Researcher: The target is the bacterial multimeric flavodoxin WrbA: MKITIIHGQNHQGSTYHLAHMIADRTGGEITEFFLPKDFEGICVGCTTCILRDEHKCPHYDRLEPVTKALDEADVIILASPVYVYHCTGQMKMLLDHYGYRWMIHRPRQAMFTKQAVCVSTAAGAGTASTNKDMADSLFFCGVPKIYKYGINIHSMS

The starting minibinder has 63 residues: PSFRMTSYEEILENPGRDSKKASYRYLKREWQKYVKKHQGSTDPLTQMRVANARYNIELLNQL

Predicted starting complex, target first:
């Protein structure tokens, strides 16, 4: 069983540890990426992926390892702290590269059998909206079962 | 789609365990629910998502 974890931040904080509590209990092979360290490429809407194909994206060479790991995974974990009621900007930056899959009907059939977990932590509120944003991205890419797990962590030192 | 906060125990029961056929059936039902709920929307983005759901339902019918 292959597990791919995307971390919406570079450092290994509470959201990282929560994602690993889930992933480590599966006994699967873990591949993980930290954003923006492992990928930095803002989608500017050039439409090359739509008008030509996704291999022509200006970010393709840096993006491809992440895309391959997502496509090969049995379980996807999207782990992001809550930033202003949403996932981190760098998580959204990554997710923006996959809109062609649903906007022009180029789904990956491998997605249709996956499970996913959206994990977020907050100091106050916003885990529900954050997890919904990440879950919607996965649903429109074709992932059938998406679990959402949010924790409020008021007393973190 | 219908979202709820999931308990930690529920996550641990189900990771990677569904058969291919079960996953296709579940996904088809979820996209059929999405179409039924949103097909009357006047929002262009929502209509694009409805069109995607219809496309994927037809793809799943062939699998």
């Amino acid at each position: 069983m292959k597990i791919t974890i995307i971390h919406g931040q570079n450092h290994q904080g509470s959201t990282y540890h929560l994602a690993h509590m889930i992933a480590d209990r599966t006994g699967g092979e873990i591949t993980e990426f930290f954003l923006p360290k492992d990928f930095e490429g803002i989608c500017v809407g050039c439409t090359t992926c739509i008008l030509r194909d996704e291999h022509k994206c200006p970010h393709y060479d840096r993006l491809e390892p992440v895309t391959k790991a997502l496509d090969e995974a049995d379980v996807i974990i999207l782990a992001s702290p809550v930033y202003v009621y949403h996932c981190t900007g760098q998580m959204k930056m990554l997710l923006d590269h996959y809109g062609y899959r649903w906007m022009i009907h180029r789904p990956r059939q491998a997605m249709f059998t996956k499970q996913a977990v959206c994990v977020s932590t907050a100091a106050g509120a916003g885990t529900a909206s954050t997890n919904k944003d990440m879950a919607d991205s996965l649903f429109f890419c074709g992932v059938p079962k998406i679990y959402k797990y949010g924790i409020n962590i008021h007393s973190m030192s | 789609p219908s979202f709820r906060m999931t308990s930690y125990e529920e996550i641990l029961e189900n990771p990677g365990r569904d058969s291919k056929k079960a996953s296709y059936r579940y996904l088809k039902r979820e996209w059929q629910k999405y179409v039924k709920k949103h097909q009357g929307s006047t929002d262009p983005l929502t209509q694009m998502r409805v069109a995607n759901a219809r496309y994927n339902i037809e793809l799943l019918n062939q699998l």

Where do they meet?

Modeller: The binder's opening loop and first helix lie against target I22, V117, Y147 and Y149. Its second helix crosses target T113, P144 and F139, and its third reaches W102 and F112. All structures and binding effects here are computed estimates, not measurements.

Researcher: In the opening loop, F3 touches target A135, D136 and K148. Would you keep F3D?

Modeller: Keep it; predicted binding improves, making this the baseline. Aspartate forms a salt bridge with target K132, suggesting that charge pairing serves better here than the ring.

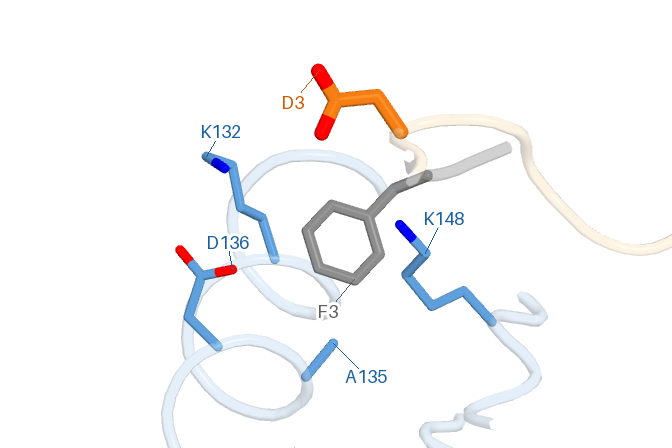
F3D, old side chain gray and new orange, with target K132, A135, D136 and K148 in blue. Only one of the repeated predictions is pictured each time, with dashes for its possible hydrogen bonds; the discussion ignores those that don't recur across predictions.

Researcher: Y8 rests on target Y149, and Y34 on F139 and F140. What do Y8R and Y34W do to affinity?

Modeller: They lower it, by prediction. Tryptophan retains both partners, but arginine finds no stable contact, and binder T6 loses its backbone pairing with target K148. That implicates Y8R without isolating it.

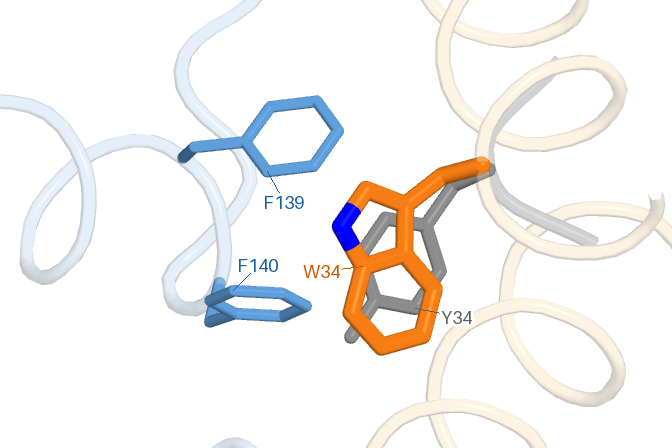
Y34W beside target F139 and F140.

Researcher: S2's backbone bonds to target K148, L12 touches R25, and S23 touches T113. Is binding better or worse after S2A, L12M and S23F?

Modeller: Far worse, in the prediction. The candidate cannot be placed reliably, so contacts cannot identify the cause.

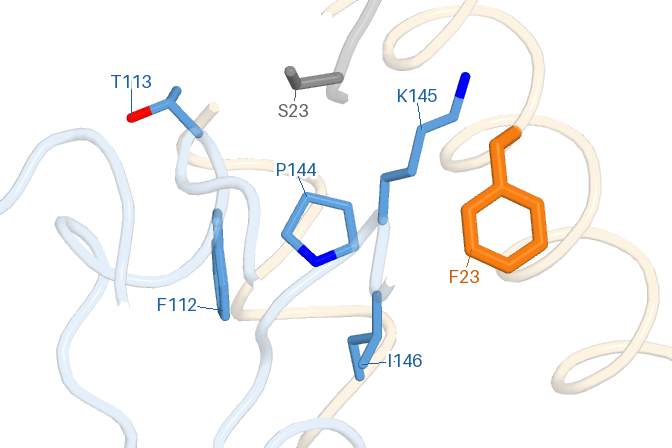
S23F laid onto the baseline pose, near target T113, P144 and K145.

Researcher: Would you keep L12K alone, replacing the first-helix leucine against target R25?

Modeller: Drop it; modelled binding suffers. Lysine only grazes R25, plausibly because their positive charges repel.

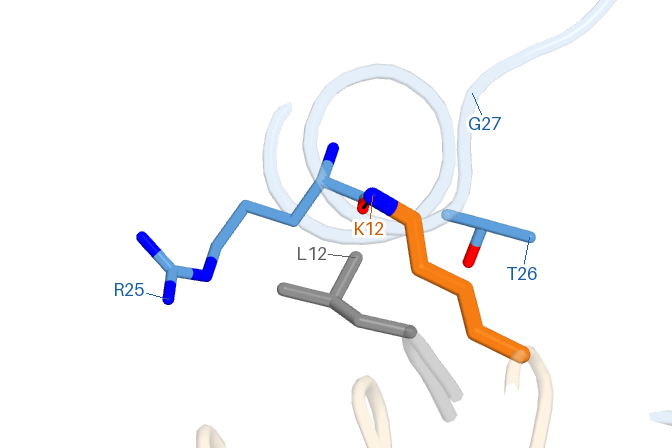
L12K near target R25 and T26, with the old binder laid onto the new pose.

Researcher: T6 hydrogen-bonds to target K148, G16 to Q115, and L59 touches F112. How do T6W, G16I and L59S affect affinity?

Modeller: Predicted affinity falls sharply, and no dependable pose emerges. Each swap could disturb a separate foothold, so the blame stays unassigned.

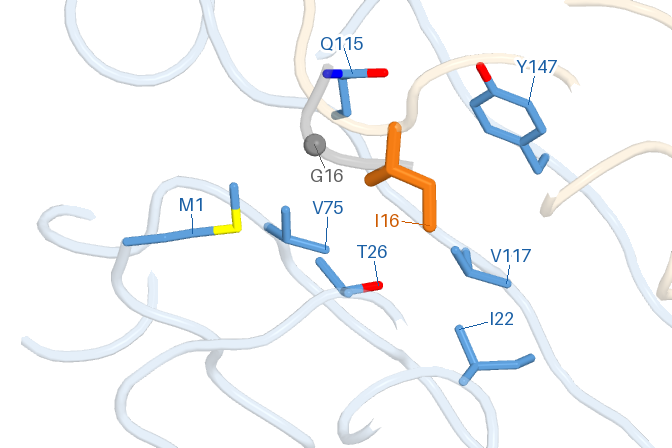
G16I among target T26, V75, Q115 and Y147.

Researcher: S2 bonds to target K148, which R4 only brushes. Better or worse with S2E and R4L?

Modeller: Much worse, as computed. Glutamate has no lasting partner, and leucine skims target Y149 and I151. Binder T6 loses its hydrogen bonds to K148, suggesting the loop slips off that target strand.

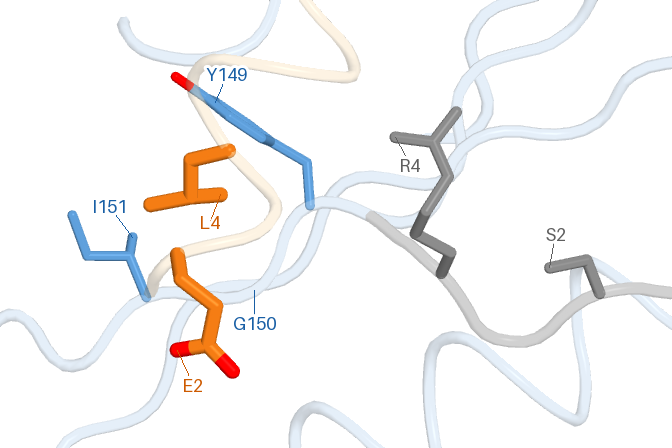
S2E and R4L near target Y149, G150 and I151, with the old binder in the new pose.

Researcher: Y8 touches target Y149, while I11 touches I22, V117 and Y149. Keep or drop Y8L with I11M?

Modeller: Either way; predicted binding hardly shifts, and the baseline stays. Leucine covers target V117, Y147 and Y149, while methionine moves to V75, Q115 and Y147. The hydrophobic packing seems simply redistributed.

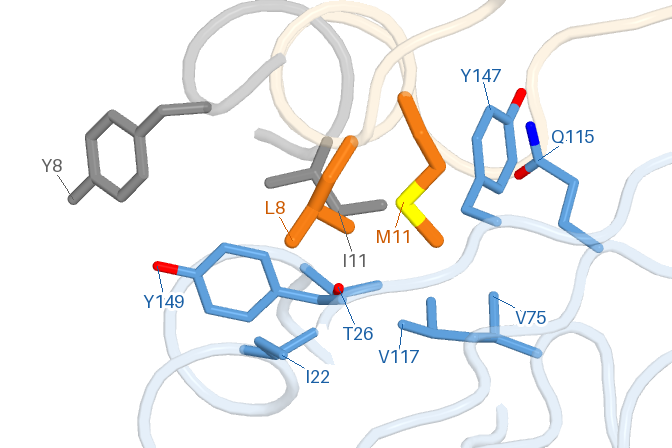
Y8L and I11M near target V75, V117, Y147 and Y149, with the old binder in the new pose.

Researcher: A51, in the third helix, grazes target H105. What does A51D do?

Modeller: Nothing meaningful; expected affinity holds steady, so alanine stays. Aspartate also just brushes H105, probably too lightly to matter.

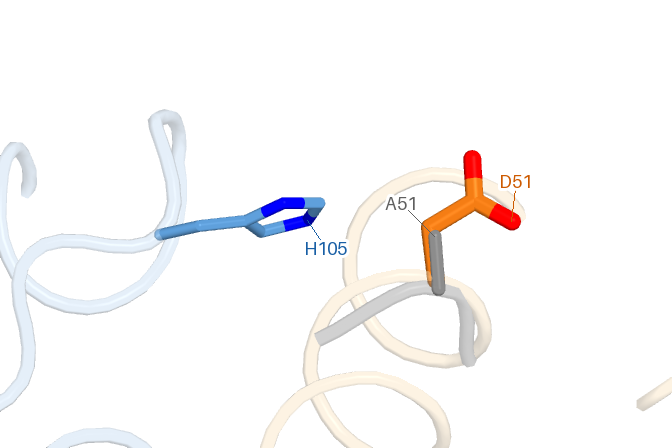
A51D beside target H105.

Researcher: In the second helix, S23 touches target T113, and L27 touches F112, G142 and P144. Better or worse after S23Q and L27G?

Modeller: Better, by prediction, and both join the baseline. Glutamine spans target T113, Q115 and P144, while glycine hardly reaches P144. Binder R17 gains hydrogen bonds to the target backbone at R25 and T26. Longer reach at 23 or less bulk at 27 may help the binder settle.

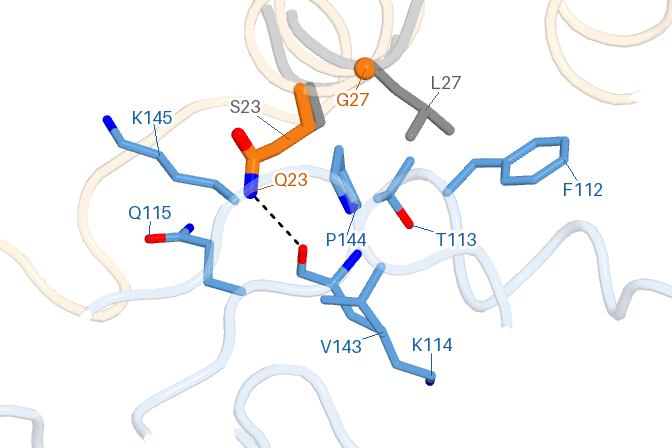
S23Q and L27G with target F112, T113, Q115 and P144.

Researcher: S7 skims target Y149, and I11 sits against I22, V117, Y147 and Y149. Would you keep S7Y with I11F?

Modeller: Drop them; computed binding weakens. Tyrosine meets target Y147, and phenylalanine adds T26, V75 and Q115 but leaves Y149. Binder S2, M5 and T6 lose strand contacts, so the added bulk may displace the opening loop.

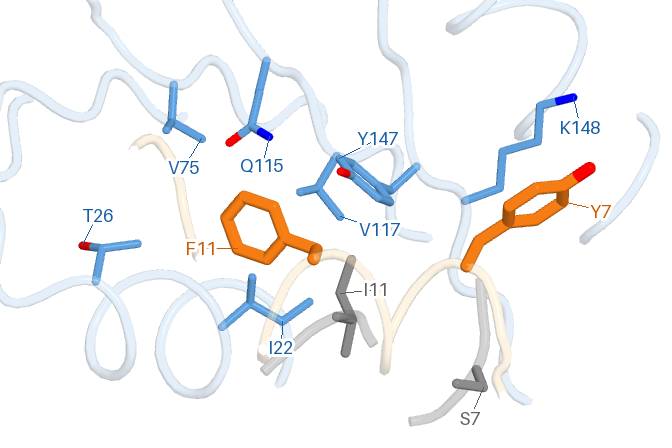
S7Y and I11F near target I22, V117 and Y147, with the old binder in the new pose.

Researcher: R49 lies on target W102 and F140, and L63 brushes Q109. What happens to affinity with R49S and L63Y?

Modeller: It is predicted to fall. Tyrosine hydrogen-bonds to Q109, but both the serine and binder L45 lose target W102. Serine is probably too short to cover both aromatic rings.

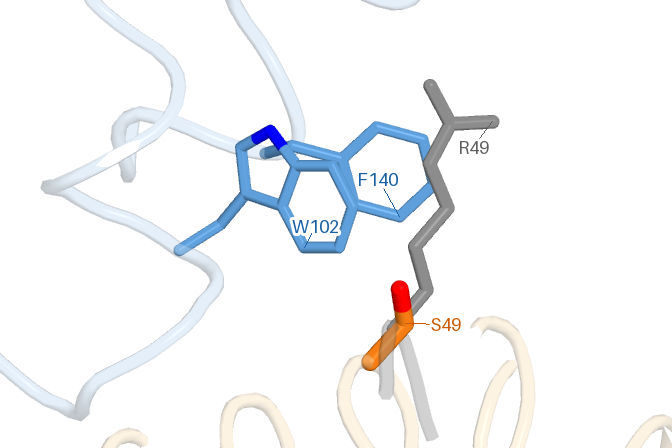
R49S beside target W102 and F140.

Researcher: Does Y8F, changing the ring against target Y149, bind better or worse?

Modeller: Neither; it is expected to be similar, and the baseline stands. Phenylalanine keeps Y149 and adds target M21, so the hydroxyl looks dispensable.

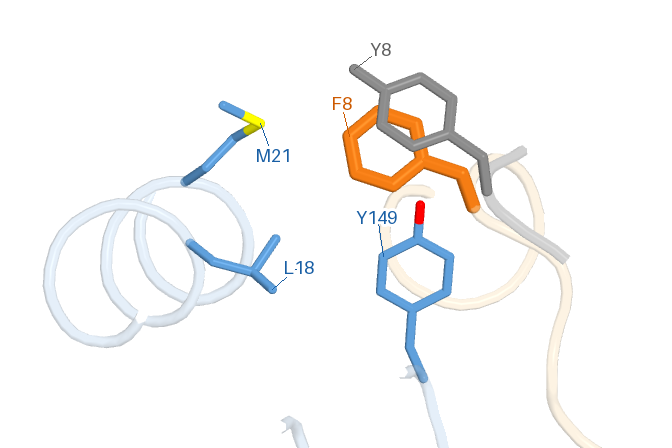
Y8F with target L18, M21 and Y149.

Researcher: K20 touches target T113, M48 touches W102 and M103, and N52 meets W102 and bonds to F140's backbone. Keep K20T, M48V and N52L?

Modeller: Drop them; predicted binding suffers badly, with no trustworthy pose. Leucine cannot make asparagine's side-chain hydrogen bond, though either other swap could be responsible.

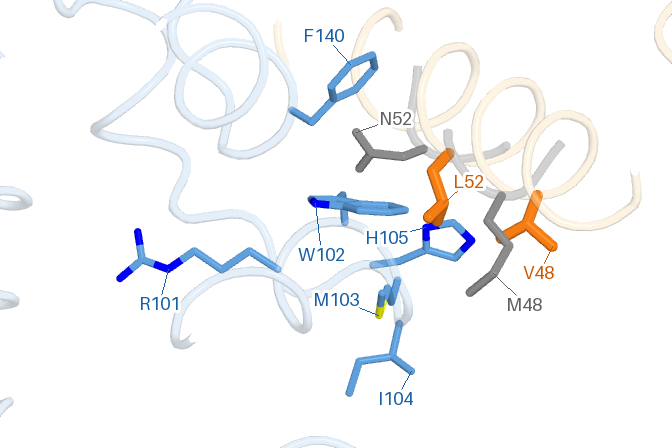
M48V and N52L laid onto the baseline pose, near target W102, M103 and F140.

Researcher: I11 sits in its hydrophobic patch, and N14 rests on target Y147. What do I11M and N14Y do to affinity?

Modeller: They greatly lower it, as modelled. Tyrosine keeps Y147, but methionine retains only target Y149. I11M is tolerated alongside Y8L, so its effect may depend on its neighbours, or N14Y may be the problem.

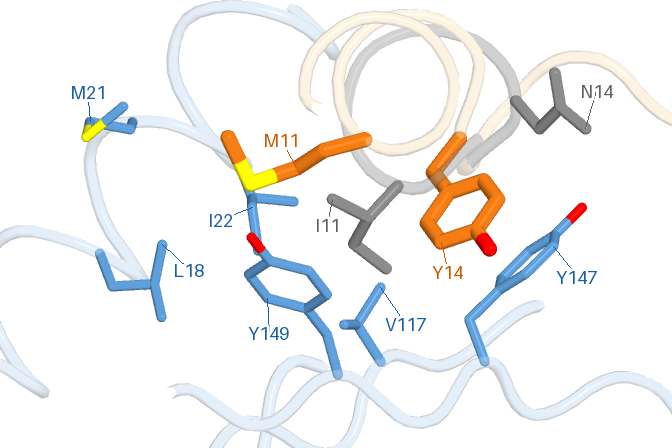
I11M and N14Y with target I22, V117, Y147 and Y149.

Researcher: E10 has no regular partner, A51 grazes target H105, and L59 touches F112. Better or worse with E10K, A51G and L59I?

Modeller: Worse, the prediction suggests. Lysine skims target Y147, glycine skims H105, and isoleucine adds Q109. Binder E13 loses its salt bridge to target R25, which may contribute, as may glycine loosening the helix.

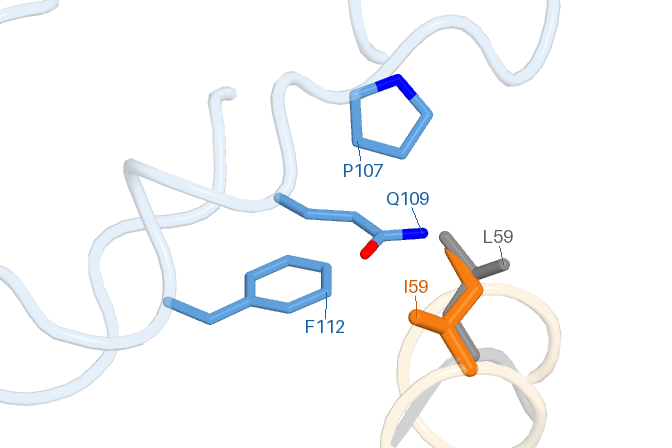
L59I beside target P107, Q109 and F112.

Researcher: G16's backbone bonds to target Q115, and R49 covers W102 and F140. Would you keep G16L with R49N?

Modeller: Drop them; computed binding is far weaker. Yet leucine keeps the bond and packs against target T26, V75, V117 and Y147, while asparagine hydrogen-bonds to W102 and retains F140. Binder P15 loses V117 and Y147, so leucine may merely displace its neighbour; shortening residue 49 could also hurt.

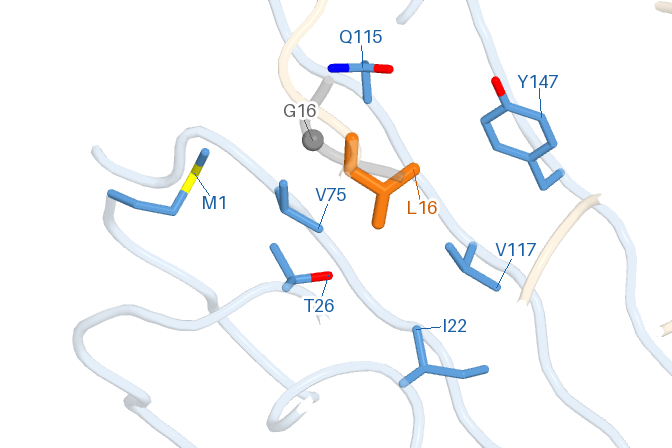
G16L among target T26, V75, Q115, V117 and Y147.

Researcher: Q23 touches target T113, Q115 and P144; W31 touches F112, F139, G142 and P144; Y55 touches H105 and P107. What do Q23L, W31Y and Y55A do to affinity?

Modeller: They raise predicted affinity and enter the baseline. Leucine trades target P144 for K145, and tyrosine gives up F112 but hydrogen-bonds to F139's backbone. Alanine keeps P107, while binder A51 gains target H105 and binder L59 gains P107 and Q109. The new bond and a closer-lying third helix may both help, but no swap is isolated.

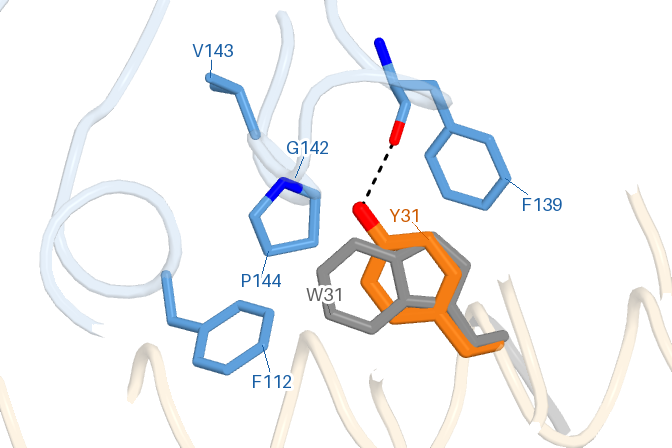
W31Y with target F112, F139, G142 and P144.

Researcher: Which candidate ranks highest overall?

Modeller: The one carrying F3D, S23L, L27G, W31Y and Y55A: PSDRMTSYEEILENPGRDSKKALYRYGKREYQKYVKKHQGSTDPLTQMRVANARANIELLNQL

It is predicted to bind far better than the start, with a confidently modelled interface.

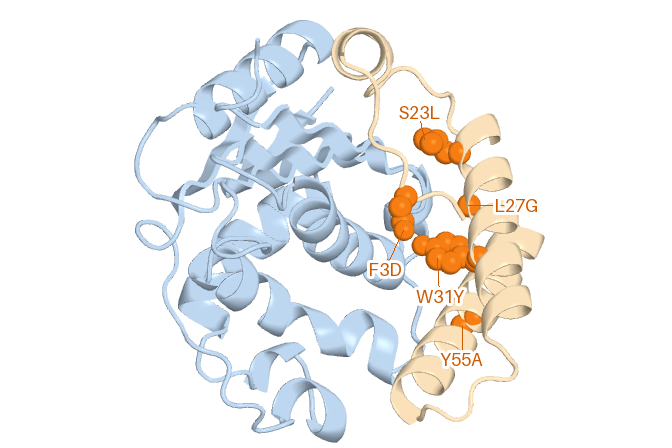
The final complex, target pale blue and binder pale orange, with side chains changed from the start as orange spheres.

Researcher: What does this target want from a binder?

Modeller: The predictions favor aspartate at binder position 3, and T6 paired with target K148's backbone. The first helix does best with a hydrophobic residue at 8, isoleucine at 11 against target I22 and V117, and leucine at 12, followed by glycine at 16.

Grouped swaps give less certain support for leucine at 23, small residues at 27 and 55, and tyrosine at 31 bonding to target F139. They also favor retaining binder M48, R49 and N52 around target W102.

The predictions discourage positive charge at binder positions 8 and 12, bulk at 16, shorter side chains at 49, and extra contacts that come at the cost of those along the target's strand.